User: The target is a DUF4286 domain-containing protein from Mucilaginibacter, paired with an 82-residue minibinder.

Target sequence: MIIYNETFVVDEGIHEQWLAWVKENHIANIIATGDFQSHQILRVLNSPNEGVTYCIQYFTDHVDKHEHFMLYHMNPLHIAHNQQFENRFVLFNTLMEQIN

Starting binder: MEEKIERIRELMKQLLKTDSASEMAKLLRQIRNVVREIEKDEGIEIKVGYFASDKGEYNEFTLILEVDGKLFKIIETVPKKN

In silico complex, binder last:
Amino acid sequence: MIIYNETFVVDEGIHEQWLAWVKENHIANIIATGDFQSHQILRVLNSPNEGVTYCIQYFTDHVDKHEHFMLYHMNPLHIAHNQQFENRFVLFNTLMEQIN
Amino acid sequence: MEEKIERIRELMKQLLKTDSASEMAKLLRQIRNVVREIEKDEGIEIKVGYFASDKGEYNEFTLILEVDGKLFKIIETVPKKN
């Protein structure tokens, strides 16, 4: 299983609004691409960063699906997210493979 | 214009070298301010997206710029410390 992980550090004052919006817009649109089979949302409990840290993980059987997402869908989705939350977040992404 | 793009690239490299989310946020604000200077000078609207990526041996920062529906990318990389 391939895991595309997005880690967001979100300003404390708006993190609940951010979570609601990404569930309805960012995550929904990523799943609608058909490149990923499922997702999960995690909150990092002991993050050293200021703000609230969330991980959104998207699962697929094929690294080619992640490549397709990055080439064709990633950029406009991140522009839309930044339009909504400019200067209120930092985003890091990582591609992982499940070993177990 | 060329000078402002080089400033943006320098800020992107500084962002990748920082370990603190608060410092990254400060650098992102400086990047956005340089983009605002370009908007004013050229009389255009620029929509901005960004993310950092862990690429194993190096970290990568991608700045996405949209002008009149066209997407452009600026990419900087910094080797991981060793």
């Amino acid at each position: 299983m391939i895991i595309y992980n997005e880690t967001f550090v979100v300003d404390e004052g708006i993190h609940e609004q951010w979570l609601a919006w990404v569930k309805e817009n960012h995550i929904a649109n990523i799943i609608a691409t058909g490149d990923f089979q499922s997702h999960q949302i995690l909150r990092v409990l002991n993050s050293p960063n200021e703000g609230v840290t969330y991980c959104i993980q998207y699962f697929t059987d094929h690294v080619d699906k992640h490549e397709h997402f990055m080439l064709y869908h990633m950029n406009p989705l991140h522009i839309a997210h930044n339009q909504q939350f400019e200067n209120r977040f930092v985003l890091f992404n990582t591609l992982m493979e499940q070993i177990n | 214009m060329e000078e402002k793009i080089e400033r943006i690239r320098e800020l992107m490299k500084q962002l990748l070298k920082t370990d603190s989310a608060s410092e990254m946020a400060k650098l992102l604000r400086q990047i956005r301010n340089v983009v605002r200077e370009i908007e004013k000078d050229e009389g255009i609207e620029i929509k901005v997206g960004y993310f950092a990526s862990d690429k194993g041996e190096y970290n990568e920062f991608t700045l996405i710029l949209e002008v009149d529906g066209k997407l452009f990318k600026i990419i900087e990389t910094v080797p991981k410390k060793n």

What does the site look like?

Model: Every structure and binding outcome here is computed, not measured. The site spans a strand, a helix and nearby loops. The binder's first strand pairs with the backbone of target Leu91 and Asn93, and its sheet leans on the target helix carrying Met74 and Ile79. Its second helix reaches target Val90, Phe92 and Glu86. Each candidate is built on and compared with the best design so far, the baseline.

User: What do L71F and K73Q do to the strength of the complex?

Model: They are predicted to strengthen it, and both enter the baseline. On the binder's third strand, Leu71 only grazes target Asn75, Pro76 and Ile79, whereas Phe71 packs against them. Gln73 turns lysine's marginal contact with target Asn75 into a hydrogen bond. Better coverage of this helix may outweigh the loss of binder Met24's contact with target Phe92 and binder Arg36's salt bridge to target Glu86.

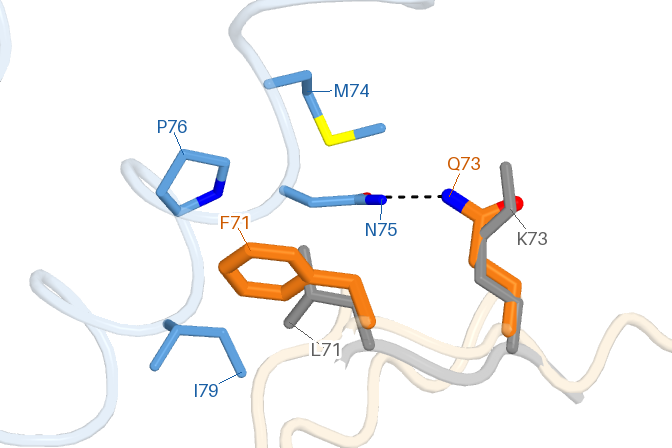
L71F and K73Q beside target Asn75, Pro76 and Ile79, with old side chains gray, new ones orange and target residues blue. Here and below, any dashes link polar atoms that lie close in one sampled model; the discussion ignores those that don't recur across predictions.

User: Do A21I and D54V strengthen the binder's hold?

Model: Yes, predicted binding improves, and both are kept. On the second helix, Ala21 has no stable contact in the baseline, while the larger Ile21 reaches target Val9, Asn49 and Phe92, plausibly burying more nonpolar surface. On the first strand, Val54 keeps the backbone bond to target Asn93 but gives up packing on target Phe92, which binder Met24 regains.

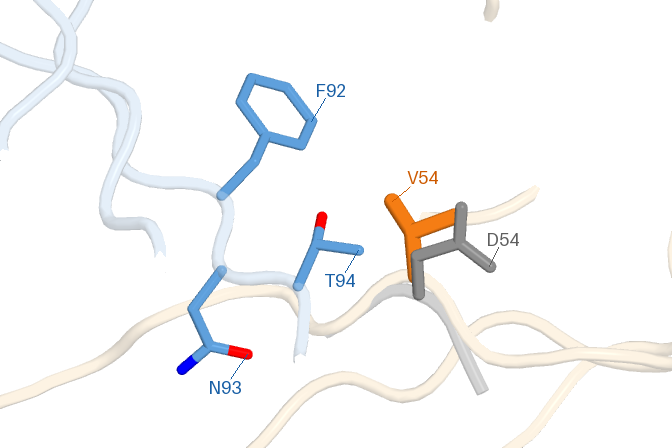
D54V beside target Phe92, Asn93 and Thr94.

User: Is the candidate with G49A and F51I stronger or weaker than the baseline?

Model: Stronger, as modelled, so both first-strand substitutions stay. Ala49's methyl rests on target His78 and Ile79, which glycine hardly reaches. Ile51 retains phenylalanine's contacts with target Met74, His78, Leu91 and Asn93, though not Met70. The pair may fit more snugly, although binder Tyr50 stops packing on target Asn82 and Phe89.

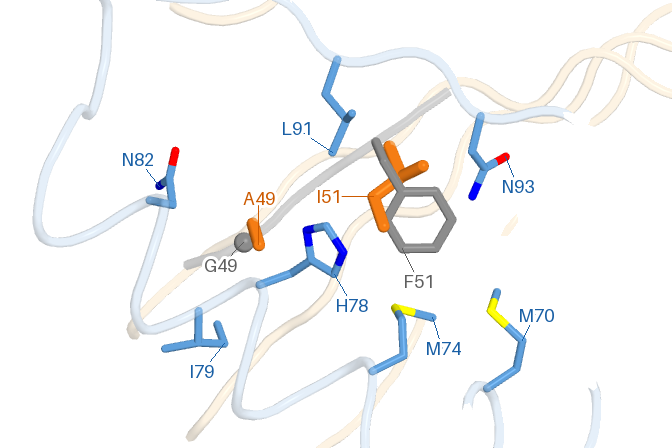
G49A and F51I among target Met74, His78, Ile79 and Leu91.

User: What happens to affinity with I21T and M24L?

Model: Predicted affinity falls. On the second helix, Thr21 trades isoleucine's packing for a hydrogen bond to target Asn49. Leu24 keeps target Phe92 and adds Val90, which perhaps cannot repay the lost nonpolar contact.

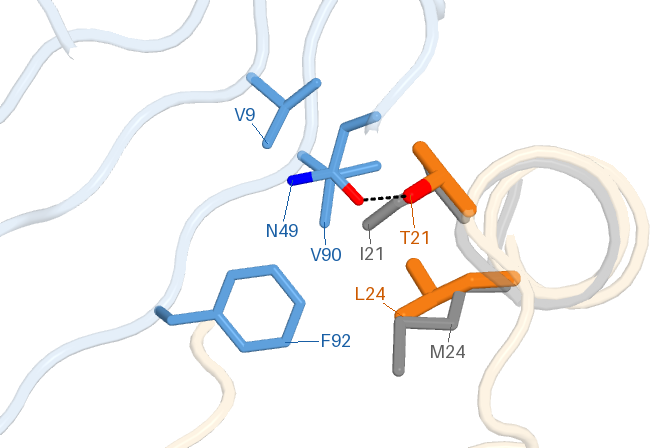
I21T and M24L near target Val9, Asn49, Val90 and Phe92.

User: How do I51R and E66D affect the complex?

Model: They weaken it in the prediction. Arg51 hydrogen-bonds to target Asn75 and His78, but brings charge beside the nonpolar Met74 and Leu91, where burial may be costly. Binder Val54 also loses its backbone bond to target Asn93. On the second strand, Asp66 touches target Ile79 as glutamate does.

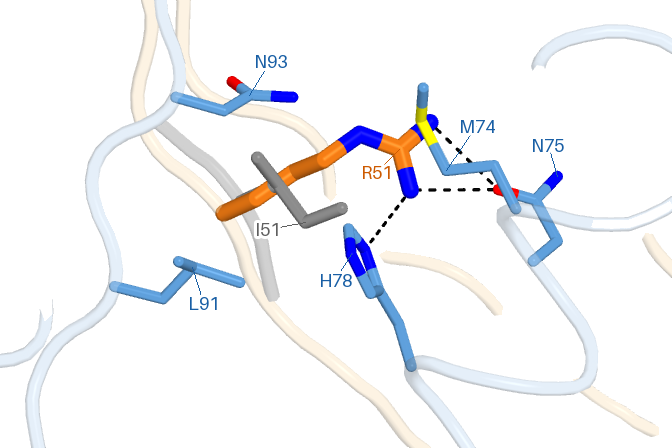
I51R among target Met74, Asn75, His78 and Leu91.

User: Do S53Y and Q73S tighten binding?

Model: No, computed binding weakens. On the first strand, Tyr53 replaces serine's hydrogen bond to target Asn93 with packing against that residue and Met70. Ser73 seems too short to reach target Asn75. Either missing bond could matter.

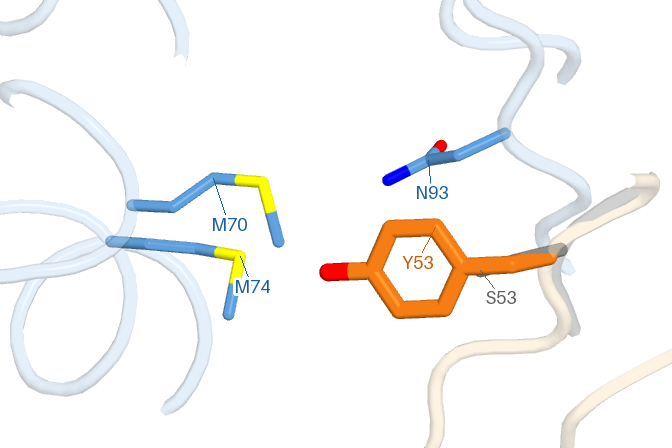
S53Y near target Met70, Met74 and Asn93.

User: Do M24V and A52V make a stronger binder or a weaker one?

Model: Neither: predicted binding is equivalent, and the baseline stands. Val24 touches target Val90 instead of Phe92. On the first strand, Val52 preserves alanine's backbone bonds and its contact with target Phe92. That intact pairing may explain the tolerance, despite some lost packing by binder Ile51 and Glu66.

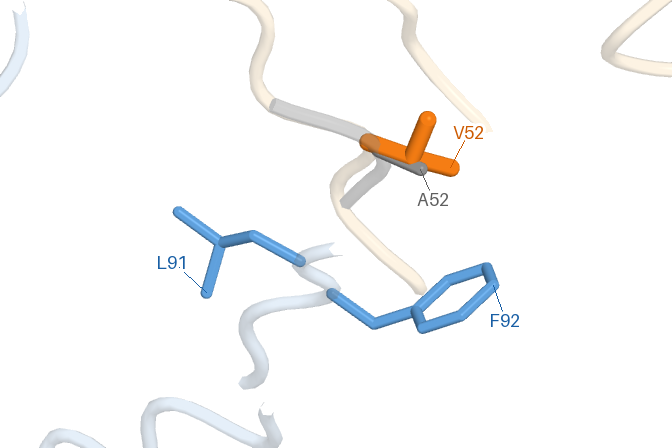
A52V beside target Leu91 and Phe92.

User: Where does affinity go with Y50M and V54D?

Model: It is predicted to hold steady, so neither is adopted. First-strand position 50 only skims the target as either tyrosine or methionine. Position 54 bonds to target Asn93 through its backbone, which either residue supplies. Extra packing by the binder's second helix brings no evident benefit.

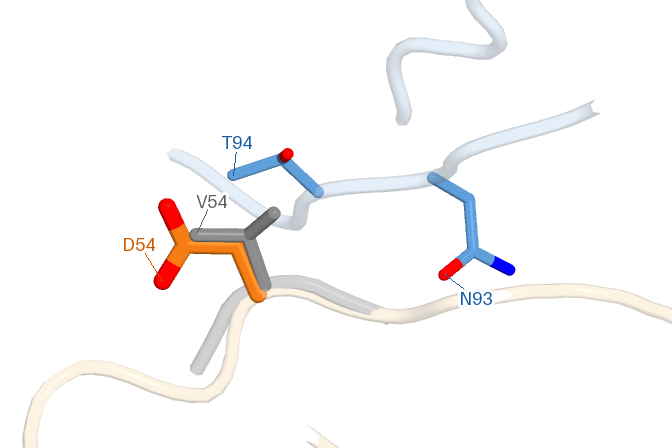
V54D beside target Asn93 and Thr94.

User: What do R32E and E66H do to the complex?

Model: They greatly weaken predicted binding, and the binder cannot be placed reliably. In the baseline, second-helix Arg32 forms a salt bridge with target Glu86, so reversing its charge could cause repulsion. His66 might also fit poorly where glutamate meets target Ile79.

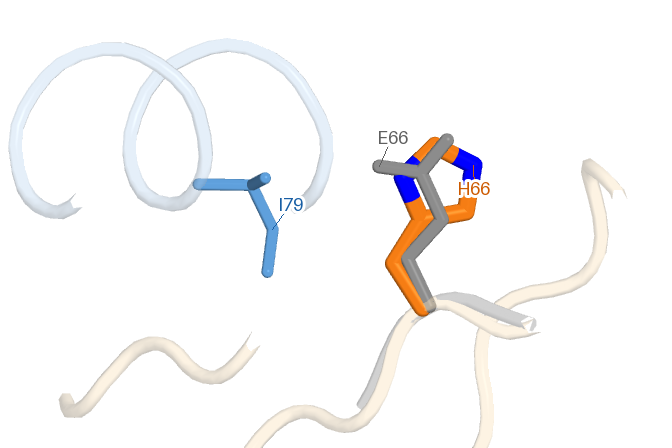
E66H near target Ile79, with the candidate overlaid on the baseline's pose.

User: Do R29Q and F71W improve the hold?

Model: No, the modelled hold loosens. Second-helix position 29 only brushes target Asn87 before and after. Trp71 keeps target Asn75 and Pro76 but loses Ile79, suggesting that the bigger ring sits less well on the helix.

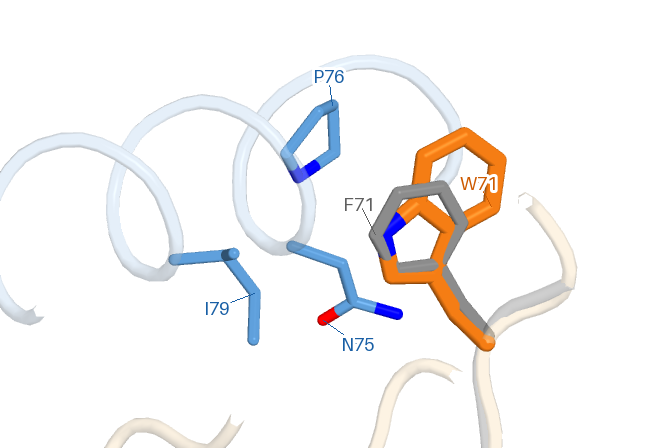
F71W beside target Asn75, Pro76 and Ile79.

User: Is the candidate with V48T and Q73E stronger or weaker?

Model: Much weaker, by prediction. First-strand Thr48 keeps valine's backbone bond to target Asn82 and adds a side-chain bond, while Glu73 still bonds to target Asn75. These contacts do not explain the drop. The cost of stripping water from more polar groups is one possibility.

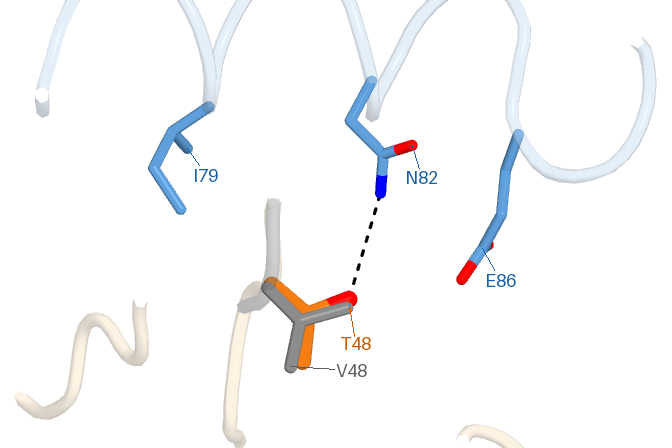
V48T near target Ile79, Asn82 and Glu86.

User: What happens to affinity with L15F and V54D?

Model: Predicted affinity rises, and both join the baseline. On the first helix, Leu15 has no lasting target contact, whereas Phe15 reaches the nonpolar target Val90. Asp54 keeps the backbone bond to target Asn93, and binder Arg29 settles against target Asn87. The new aromatic packing is a plausible cause, though L15F is not tested alone.

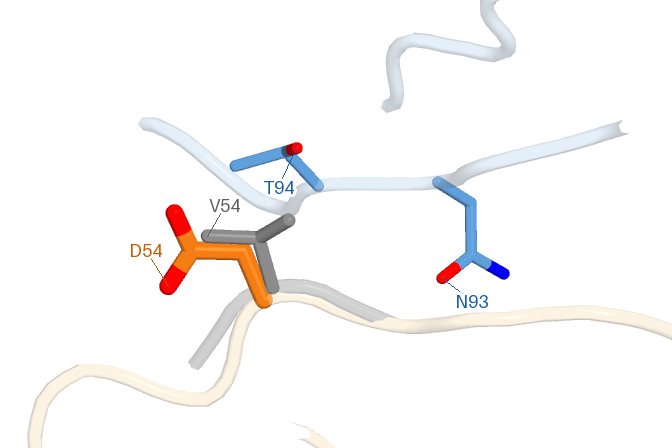
V54D next to target Asn93 and Thr94.

User: How do L28Y and E66D change the complex's strength?

Model: Nothing notable is predicted, so the baseline stays. On the second helix, Leu28 grazes target Phe89 and Val90, while Tyr28 hydrogen-bonds to target Asn82 and Glu86. Asp66 still meets target Ile79. Binder Phe15 loses target Val90, so gains and losses may cancel.

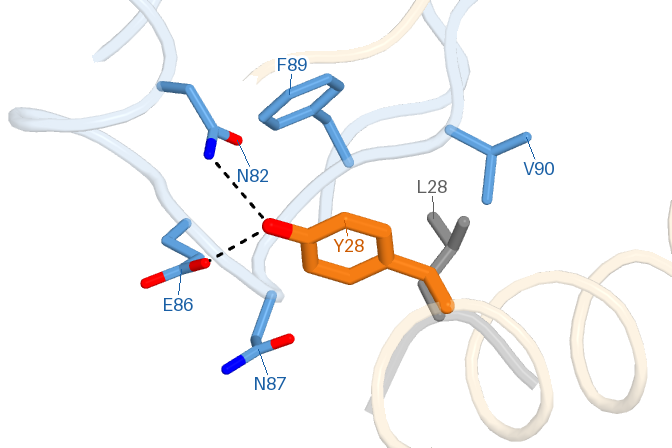
L28Y among target Asn82, Glu86, Phe89 and Val90.

User: Do Y50Q and S53I strengthen binding?

Model: No, it is expected to weaken. Position 50 remains peripheral, but Ile53 lacks the hydroxyl that bonds to target Asn93. Binder Ala52 also loses its backbone bond to target Leu91 and its packing on Phe92, suggesting looser strand pairing.

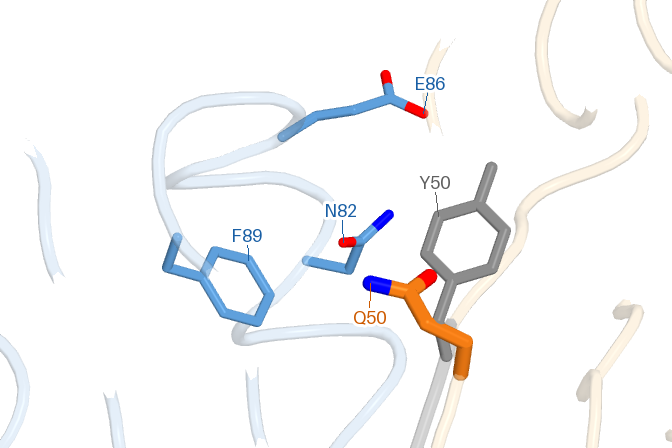
Y50Q near target Asn82, Glu86 and Phe89.

User: Are D54K and E66P a stronger combination or a weaker one?

Model: Far weaker in the prediction, with no dependable bound arrangement. Proline lacks a backbone amide hydrogen and could distort the second strand where Glu66 meets target Ile79. Lys54 also reverses a charge beside target Asn93, and the effects cannot be separated.

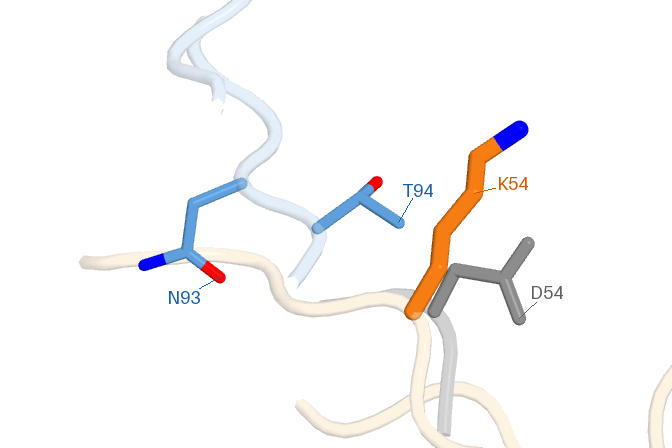
D54K near target Asn93 and Thr94, with the candidate overlaid on the baseline's pose.

User: How does affinity respond to M24I and D54Y?

Model: Computed affinity falls. Met24 spans target Val90 and Phe92, but the branched Ile24 reaches only Val90. Tyr54 keeps the backbone bond and picks up target Phe92, while binder Arg29 loses target Asn87. The second helix may be less well seated.

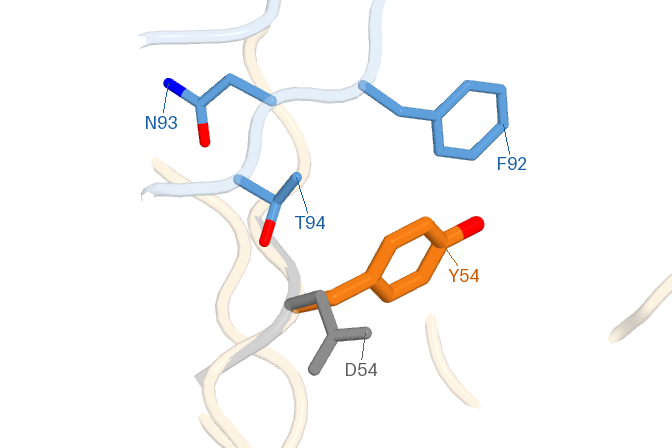
D54Y beside target Phe92, Asn93 and Thr94.

User: What do M24W and A49H do to binding strength?

Model: They cut it sharply in the prediction, leaving the binder's placement uncertain. Both add bulk at occupied spots: Met24 lies against target Val90 and Phe92, and Ala49 against target His78 and Ile79. Crowding at either is plausible.

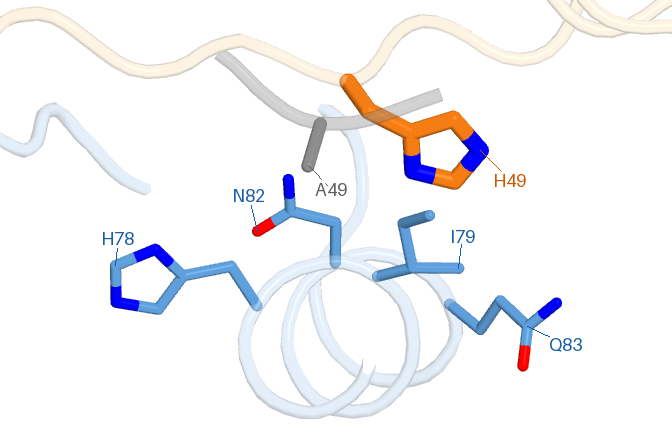
A49H near target His78, Ile79 and Asn82, with the candidate overlaid on the baseline's pose.

User: Do I21F and A52H give a firmer hold?

Model: No, the predicted hold is far weaker. Phe21 keeps target Val9 and Asn49 but loses Phe92. His52 still bonds to the backbone of target Asn93, but no longer to Leu91. The larger side chains may push the paired strands out of alignment.

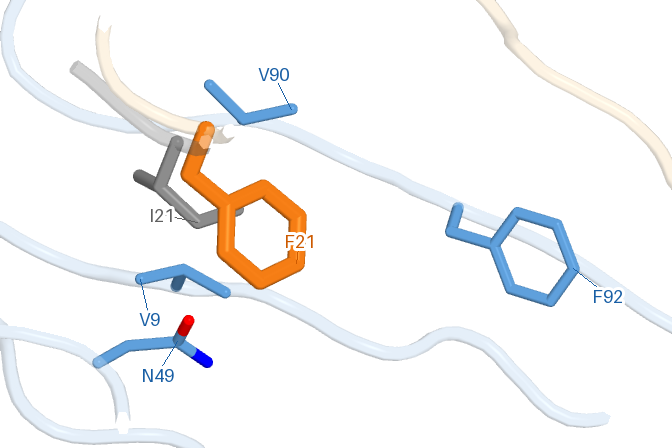
I21F among target Val9, Asn49, Val90 and Phe92.

User: Which describes the candidate with I21T and A52Y, stronger or weaker?

Model: Much weaker, as modelled. Thr21 retains only target Asn49, giving up Val9 and Phe92, and binder Phe15 loses target Val90. Tyr52 preserves alanine's backbone bonds and packing, so lost nonpolar contact is a likelier explanation than broken pairing, though either substitution could contribute.

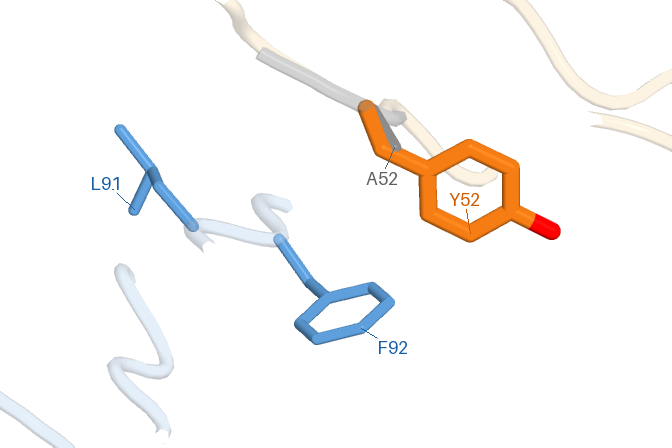
A52Y beside target Leu91 and Phe92.

User: Which candidate ranks highest overall?

Model: The one carrying L15F, A21I, G49A, F51I, L71F and K73Q, with position 54 back at aspartate. It is predicted to bind far better than the start, with a confidently modelled interface.

Final binder: MEEKIERIRELMKQFLKTDSISEMAKLLRQIRNVVREIEKDEGIEIKVAYIASDKGEYNEFTLILEVDGKFFQIIETVPKKN

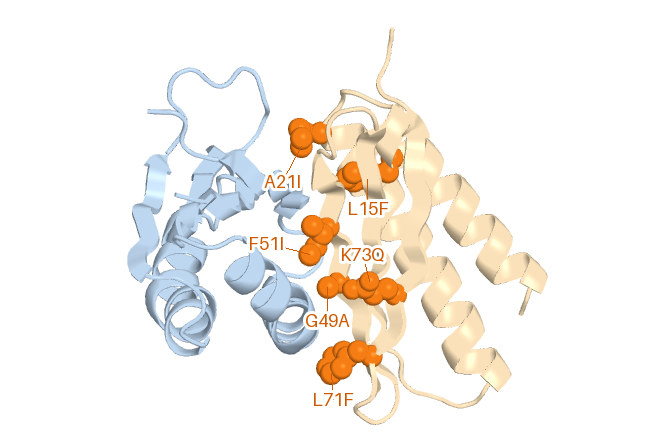
The whole final complex, with the target pale blue, the binder pale orange and side chains that differ from the start as orange spheres.

User: What does this target want from a binder?

Model: The predictions favor a strand whose backbone at positions 52 and 54 pairs with target Leu91 and Asn93, with a small residue at 52 and a hydrogen-bonding serine at 53. On one side, nonpolar binder residues Phe15, Ile21 and Met24 cover the target patch of Val9, Val90 and Phe92. On the other, compact Ala49, aliphatic Ile51 and Ile64, and aromatic Phe71 fit the target helix. Binder Gln73 offers a neutral partner for target Asn75, and binder Arg32 a positive charge for target Glu86.

The predictions disfavor candidates with threonine at binder position 21 or 48, large rings at 24, 49 or 52, arginine at 51, glutamate at 32 or 73, or proline at 66. Because substitutions come in pairs, these cautions are inferences. Added hydrogen bonds are no guarantee of better predicted binding: the favored candidates extend nonpolar packing while keeping the strands paired.